Researcher: The target is human ubiquitin thioesterase OTU1, and the site spans helices, strands and loops.

Target sequence: AFTKRGASSYVRETLPVLTRTVVPADNSALFTSVYYVVEGGVLNPACAPEMRRLIAQIVASDPDFYSEAILGKTNQEYCDWIKRDDTWGGAIEISILSKFYQCEICVVDTQTVRIDRFGEDAGYTKRVLLIYDGIHYDPLQRNFPDPDTPPLTIFSSNDDIVLVQALELADEARRRRQFTDVN

Starting 66-residue minibinder: MLRTFSELLGERLRRYAERAEAGDPEAERRYRALARDIRRHKGKGDPEPAKAARLLDEVERLRARR

Folding the sequences together gives this model.
Amino acid sequence: AFTKRGASSYVRETLPVLTRTVVPADNSALFTSVYYVVEGGVLNPACAPEMRRLIAQIVASDPDFYSEAILGKTNQEYCDWIKRDDTWGGAIEISILSKFYQCEICVVDTQTVRIDRFGEDAGYTKRVLLIYDGIHYDPLQRNFPDPDTPPLTIFSSNDDIVLVQALELADEARRRRQFTDVN
Amino acid sequence: MLRTFSELLGERLRRYAERAEAGDPEAERRYRALARDIRRHKGKGDPEPAKAARLLDEVERLRARR
């Protein structure tokens, strides 16, 4: 006789799991996502203009490091560019924000299922996580089965389990896209 | 796609090197300027220039083969 295997597919929301919180897709998702995790789970898309100005200020204050060769454009052009609300932040901004907030920022990519770690060699004790799909960033948080325990967005930099959870989440997201594309 | 600051710089070095090998003198100048800036900052405590310098060394080795 042939046995059935359907029962193990039911929902696992009672276990401690890493989940993403969807932020607005408004060109500023990186900044909104970083703000969310460094502030302990605060969704505030209005943060983005100020974060863009902060980054521009940091870039402007060190033109020897943030040279035209490093930036790919003049320091002033870069500062003007990042302050616009229709430009996408990336690796330079994440590196600056990691230093500013004194935390390792880990970005898991759903396309490659790999983690890019920013600030990993700086000795920070704190770690925050984002998920990225090639265009959009969302923040990650750990949820606990006990409803009185609030979700966690700031981890010890020694928490290797959260990195494994992030890879599993990204792999699941990739599999869902592949299944959807086949249909 | 570029994921980290050092990887962004490494991809840019590779592109300049390819264009320079194809005879573009502006690409050679941009390559040298970027390489200089990476090396100048690698020892100043920021790990991203140090990572970029390792990628630069790899590109230099590939250029030396040809």

Modeller: The site combines hydrophobic target residues, including F65, I70, I92 and F118, with charged ones such as D64, K99 and D116. Every structure and effect on binding here is computed rather than measured.

Researcher: The binder's L9 touches target I70, K44 grazes target D64, D46 pairs with target K99, and P49 meets target F65. What happens to binding with L to Y at position 9, K to R at 44, D to E at 46 and P to A at 49?

Modeller: Predicted binding gets much weaker. No reliable pose emerges to show why.

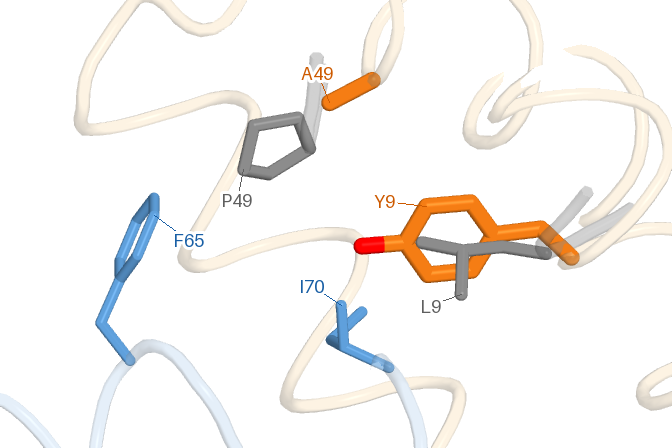
L to Y at 9 and P to A at 49 near target F65 and I70, with old side chains gray, new ones orange and target residues blue. Here and below, any dashes link polar atoms that lie close in one sampled model; the discussion ignores those that don't recur across predictions.

Researcher: Binder H41 touches target F65 and hydrogen-bonds to target D64. Does H to F at position 41 strengthen or weaken the complex?

Modeller: It weakens the modelled complex. Phenylalanine touches both residues, but its ring cannot supply the hydrogen bond, which may matter in this design.

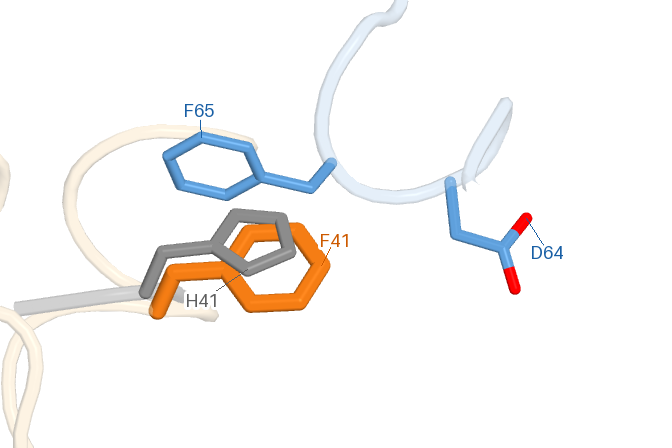
H to F at 41 near target D64 and F65.

Researcher: Binder F5, in the first helix, nestles against target F65, I70, I92 and S95. Does F to L at position 5 undermine what the design does well?

Modeller: Yes, it undermines predicted binding. Although binder H41 gains a hydrogen bond to target D64's backbone, leucine retains only target S95, probably being too small to span the patch.

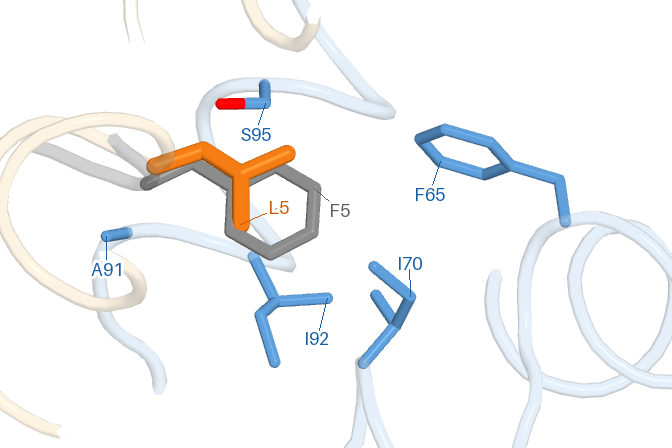
F to L at 5 near target F65, I70, I92 and S95.

Researcher: The binder's L8 touches target I92, L9 and L34 touch target I70, and R40 pairs with target D64. Describe binding with L to E at position 8, L to S at 9, L to Y at 34 and R to G at 40.

Modeller: This mutant is predicted to bind far more weakly, without a dependable pose. Losing hydrophobic leucines and a salt bridge together could explain that.

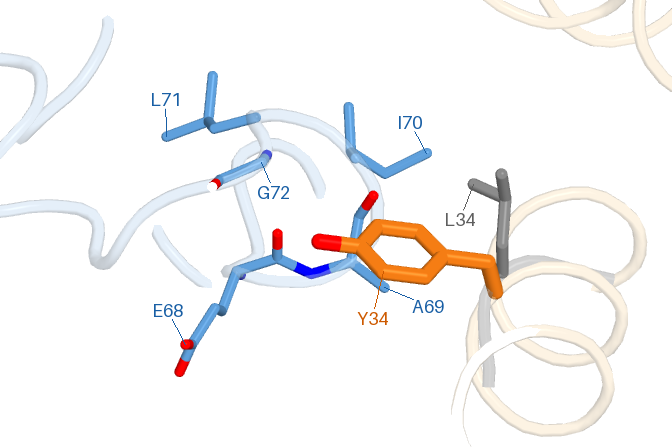
L to Y at 34, overlaid on the earlier pose near target A69 and I70.

Researcher: The binder's F5, R12, D37 and, faintly, I38 all contact target I70. How do F to M at position 5, R to I at 12, D to E at 37 and I to M at 38 look?

Modeller: Poor; predicted binding deteriorates sharply, and placement is uncertain. Isoleucine cannot reproduce arginine's hydrogen bonds to the target backbone, which may contribute.

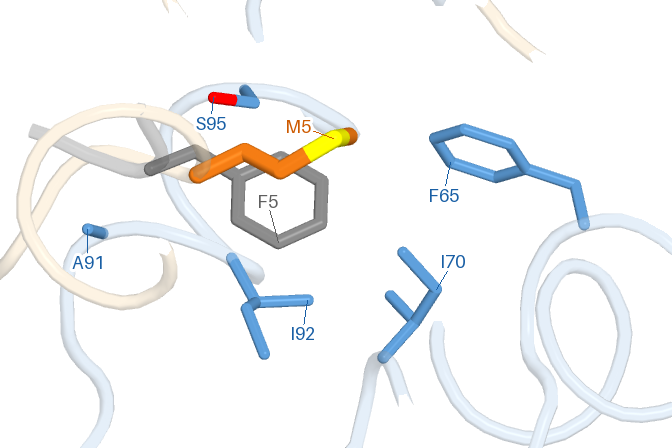
F to M at 5, overlaid on the earlier pose near target F65 and I92.

Researcher: The binder's E7 lies near like-charged target D116, L9 touches target I70, R40 pairs with target D64, and E48 has no steady partner. What happens with E to D at position 7, L to A at 9, R to K at 40 and E to N at 48?

Modeller: Expected binding gets much weaker. Without a trustworthy pose, the cause stays open.

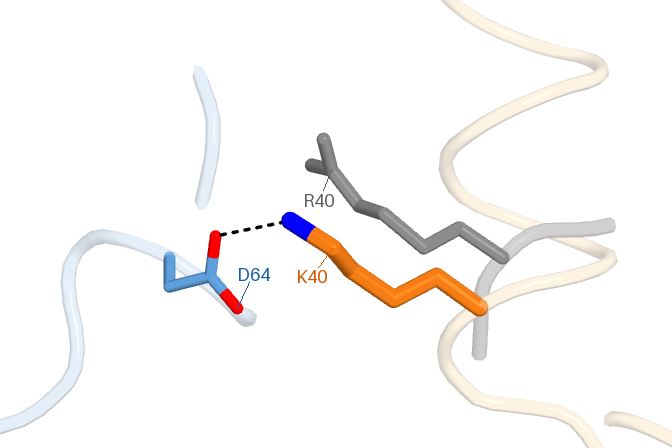
R to K at 40 near target D64.

Researcher: Binder T4, in the opening loop, rests on target F118. Does T to V at position 4 strengthen or weaken the complex?

Modeller: It weakens it in the prediction, leaving the pose unsettled. Valine is similar in size but lacks the hydroxyl; the contacts don't explain the loss.

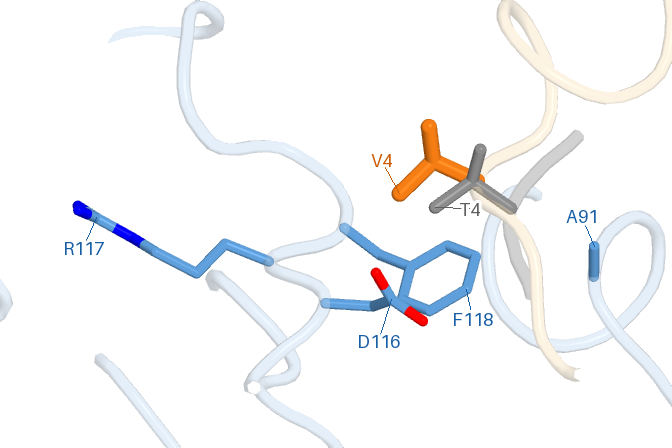
T to V at 4 near target F118.

Researcher: The binder's R3 pairs with target D116, with E7 nearby, while T4 touches target F118 and P47 target D121. Do R to K at position 3, T to F at 4, E to D at 7 and P to H at 47 undermine binding?

Modeller: Yes, predicted binding suffers badly. No clear pose results, though bulkier loop residues might fit poorly.

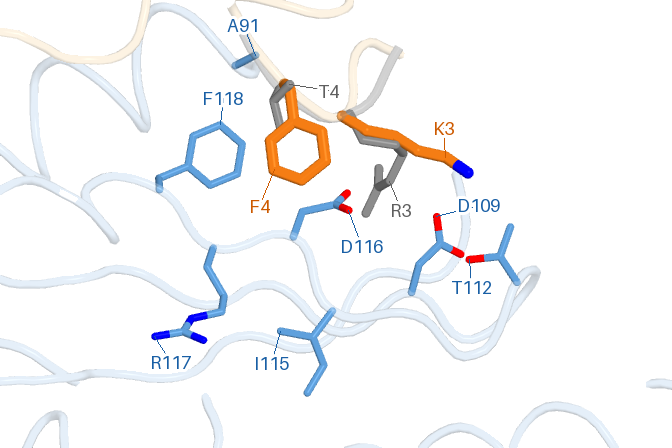
T to F at 4 and R to K at 3 near target D116 and F118.

Researcher: Binder P49, in the third helix, touches target F65. Describe binding with P to M at position 49.

Modeller: It is predicted to bind far more tightly, so this change carries forward. Methionine reaches both target F65 and I70, suggesting that its long, flexible side chain fills the hydrophobic patch better. Binder K44 also gains a salt bridge with target D64.

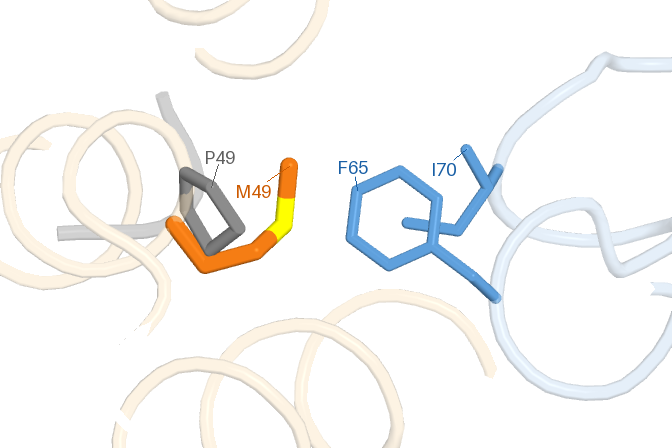
P to M at 49 near target F65 and I70.

Researcher: The binder's M1 and A33 graze the target, L2 touches target V107, F118 and Y132, and H41 meets target D64 and F65. How do M to H at position 1, L to N at 2, A to H at 33 and H to K at 41 look?

Modeller: Poor; computed binding falls steeply. Binder N2 hydrogen-bonds to target D116 but leaves target V107 and F118. Binder K41 reaches target I70, which binder L34 and D37 lose. Reduced hydrophobic packing may be responsible.

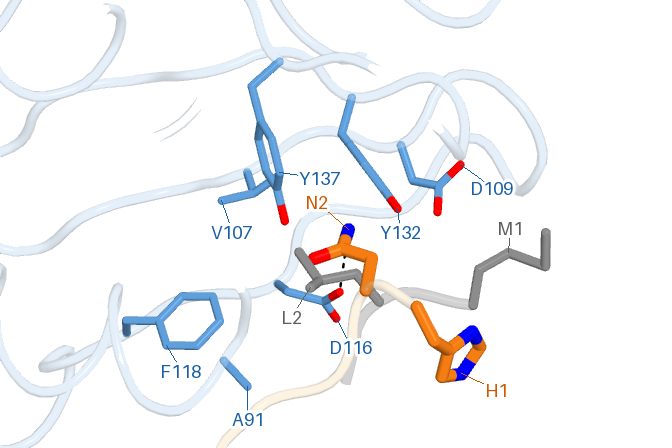
L to N at 2 and M to H at 1 near target D116 and Y132.

Researcher: The binder's L2 touches target V107, A33 grazes target A69, L34 covers target A69 and I70, and K51 pairs with target E120 and D121. What happens with L to V at position 2, A to V at 33, L to K at 34 and K to Q at 51?

Modeller: Predicted binding gets far weaker, with no settled pose. Putting charge on a hydrophobic patch and removing salt bridges could both hurt.

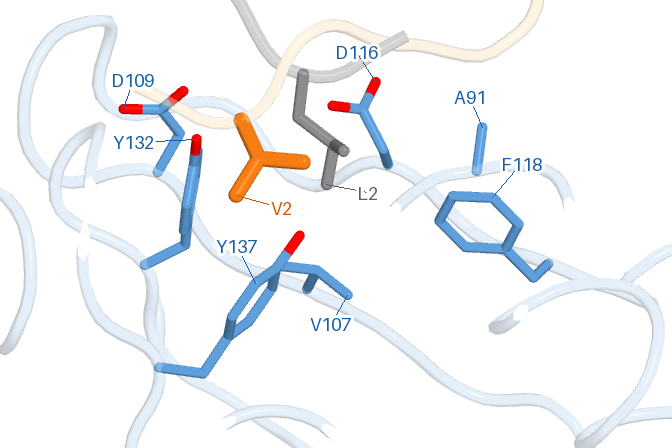
L to V at 2, overlaid on the earlier pose near target V107 and F118.

Researcher: The binder's F5, L34 and D37 share target I70, and E7 neighbours target D116. Do F to L at position 5, E to P at 7, L to M at 34 and D to F at 37 strengthen or weaken the complex?

Modeller: They greatly weaken the modelled complex, leaving its geometry uncertain. Proline may disrupt the first helix, though its effect isn't isolated.

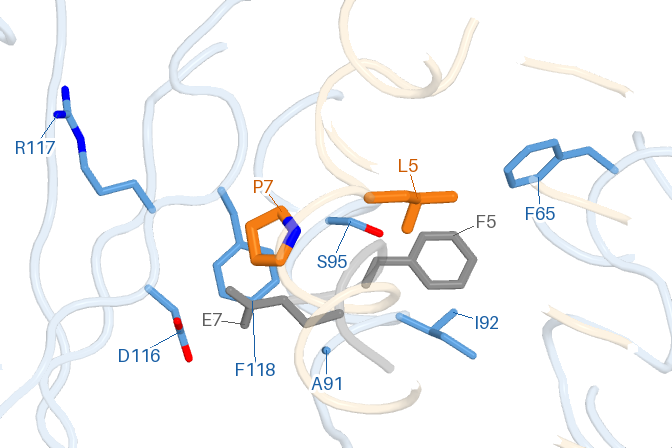
F to L at 5 and E to P at 7 near target S95 and D116.

Researcher: The binder's T4 touches target F118, F5 spans the hydrophobic patch, L8 grazes target A91, and K42 lacks a steady partner. Do T to V at position 4, F to L at 5, L to F at 8 and K to A at 42 undermine the best design so far?

Modeller: No, predicted binding improves, and all four carry forward. The binder's F8 meets target A91 and I92, V4 adds target D116, and L2 gains target G90 and Y137. The changes at 4 and 5 each hurt alone earlier, so the new ring may compensate, but no mutant isolates it.

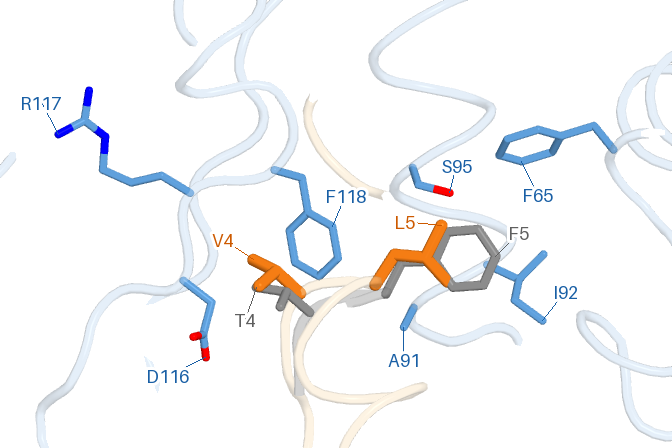
F to L at 5 and T to V at 4 near target S95, D116 and F118.

Researcher: The binder's V4 touches target D116 and F118, L5 meets target S95, L9 grazes target I70, and R40 pairs with target D64. Describe binding with V to F at position 4, L to Y at 5, L to W at 9 and R to F at 40.

Modeller: It is predicted to bind far more weakly. The pose shifts, perhaps to accommodate the rings. Binder Y5 reaches target A91 and F118, but position 40 loses its salt bridge and binder L2 leaves target G90, I94 and V107.

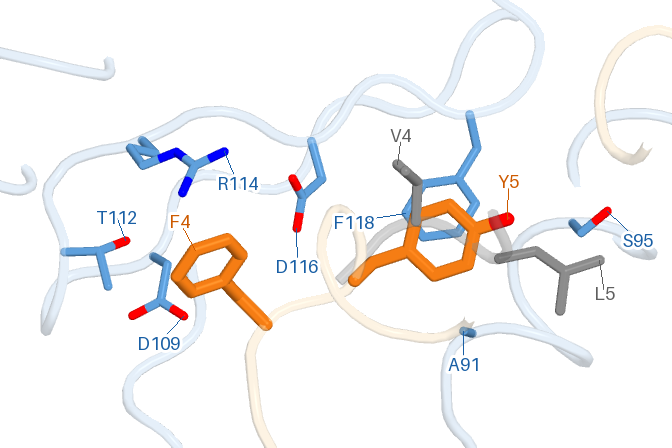
V to F at 4 and L to Y at 5 near target D116 and F118, with the old binder overlaid on the new pose.

Researcher: The binder's L2 sits among target I94, V107 and Y137, L34 touches target I70, and K44 and K51 pair with target D64 and D121 respectively. How do L to W at position 2, L to M at 34, K to N at 44 and K to Y at 51 look?

Modeller: Poor; expected binding deteriorates greatly, without a credible pose. Tryptophan may crowd the pocket, and neither lysine replacement can form a salt bridge.

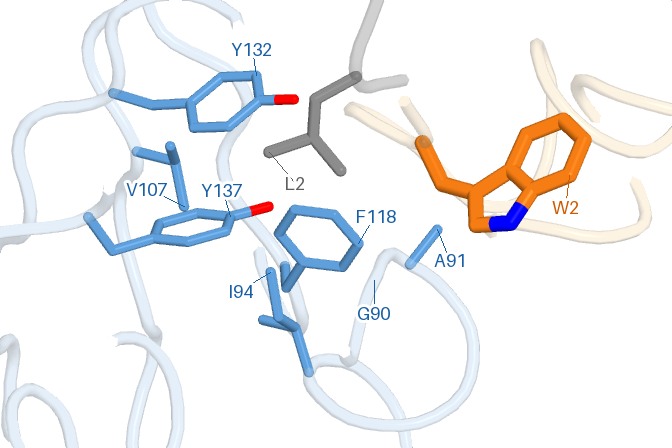
L to W at 2 near target I94, V107 and Y137.

Researcher: The binder's V4 touches target F118, L5 meets target S95, A33 grazes target A69, and M49 spans target F65 and I70. What happens with V to S at position 4, L to I at 5, A to F at 33 and M to L at 49?

Modeller: Predicted binding gets much weaker. The binder's S4, I5 and F33 only brush the target, and L49 misses target I70, suggesting looser packing.

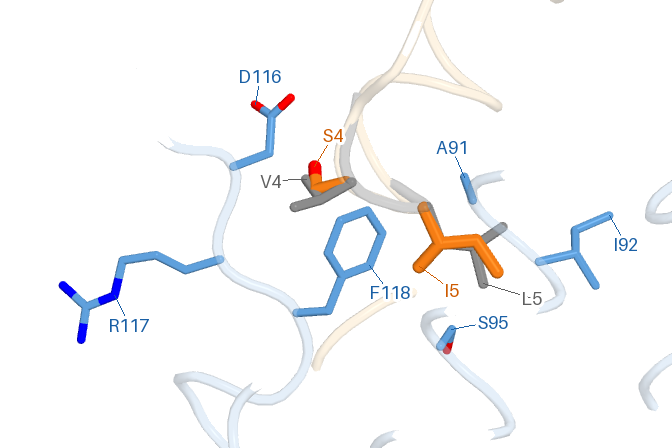
V to S at 4 and L to I at 5 near target S95 and F118.

Researcher: The binder's L2 fills its pocket, R30 grazes target G72, and H41 and K44 engage target D64. Do L to T at position 2, R to Q at 30, H to F at 41 and K to R at 44 strengthen or weaken the complex?

Modeller: Neither; predicted binding is roughly unchanged, and the changes aren't kept. Binder R44 preserves the salt bridge, but T2 packs only against target V107 and Y132, and binder F41 lacks the hydrogen bond. The contacts don't explain this tolerance.

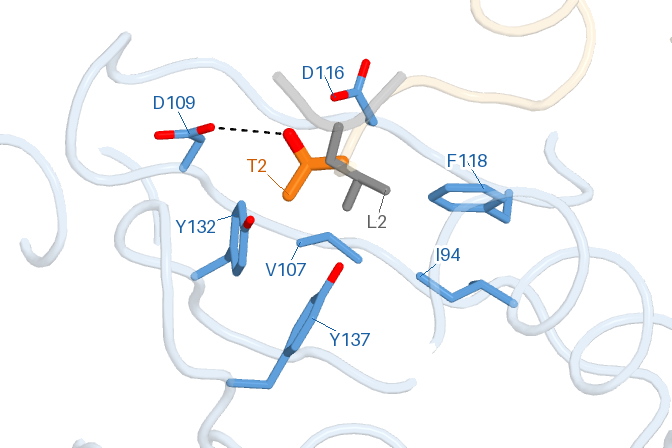
L to T at 2 near target V107 and Y132.

Researcher: The binder's L2 occupies that pocket, F8 touches target A91 and I92, D37 hydrogen-bonds to target S67, and R40 pairs with target D64. Do L to F at position 2, F to R at 8, D to E at 37 and R to K at 40 undermine binding?

Modeller: Yes, computed binding weakens. The binder's F2 still packs broadly, and E37 and K40 keep those polar links, but R8 only skims target A91. Losing the ring's hydrophobic contact may contribute.

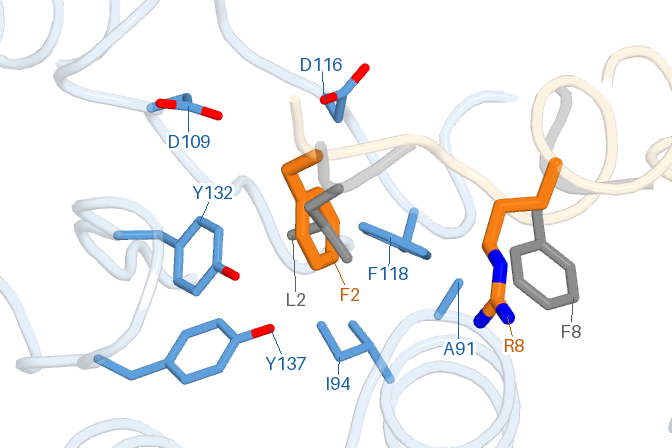
L to F at 2 and F to R at 8 near target A91, I94 and F118.

Researcher: Which design is best overall?

Modeller: The binder with V4, L5, F8, A42 and M49, predicted to bind far better than the start: MLRVLSEFLGERLRRYAERAEAGDPEAERRYRALARDIRRHAGKGDPEMAKAARLLDEVERLRARR

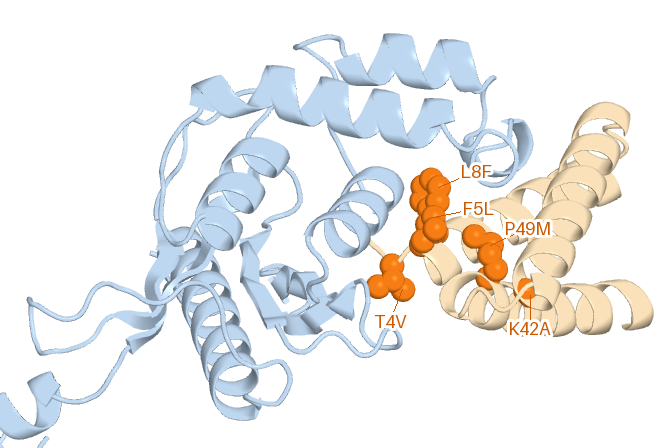
The final complex, with the target pale blue, the binder pale orange and changed side chains as orange spheres.

Researcher: What does this target want from a binder?

Modeller: The predictions favor hydrophobic packing, most clearly a long side chain at binder position 49 reaching target F65 and I70. They favor an aromatic ring near target I92, from binder F5 or from F8 alongside V4 and L5. Leucines at binder positions 2 and 34 add packing, though threonine at 2 is tolerated in one combination.

Around that core, the favored binder keeps hydrogen bonds from R12, D37 and H41, positive charges at 40, 44 and 51 facing target D64 and D121, and an acid at 46 facing target K99. The predictions argue against crowding the binder's first residues with rings, putting charge on hydrophobic contacts and removing salt bridges, although those warnings come from combined changes.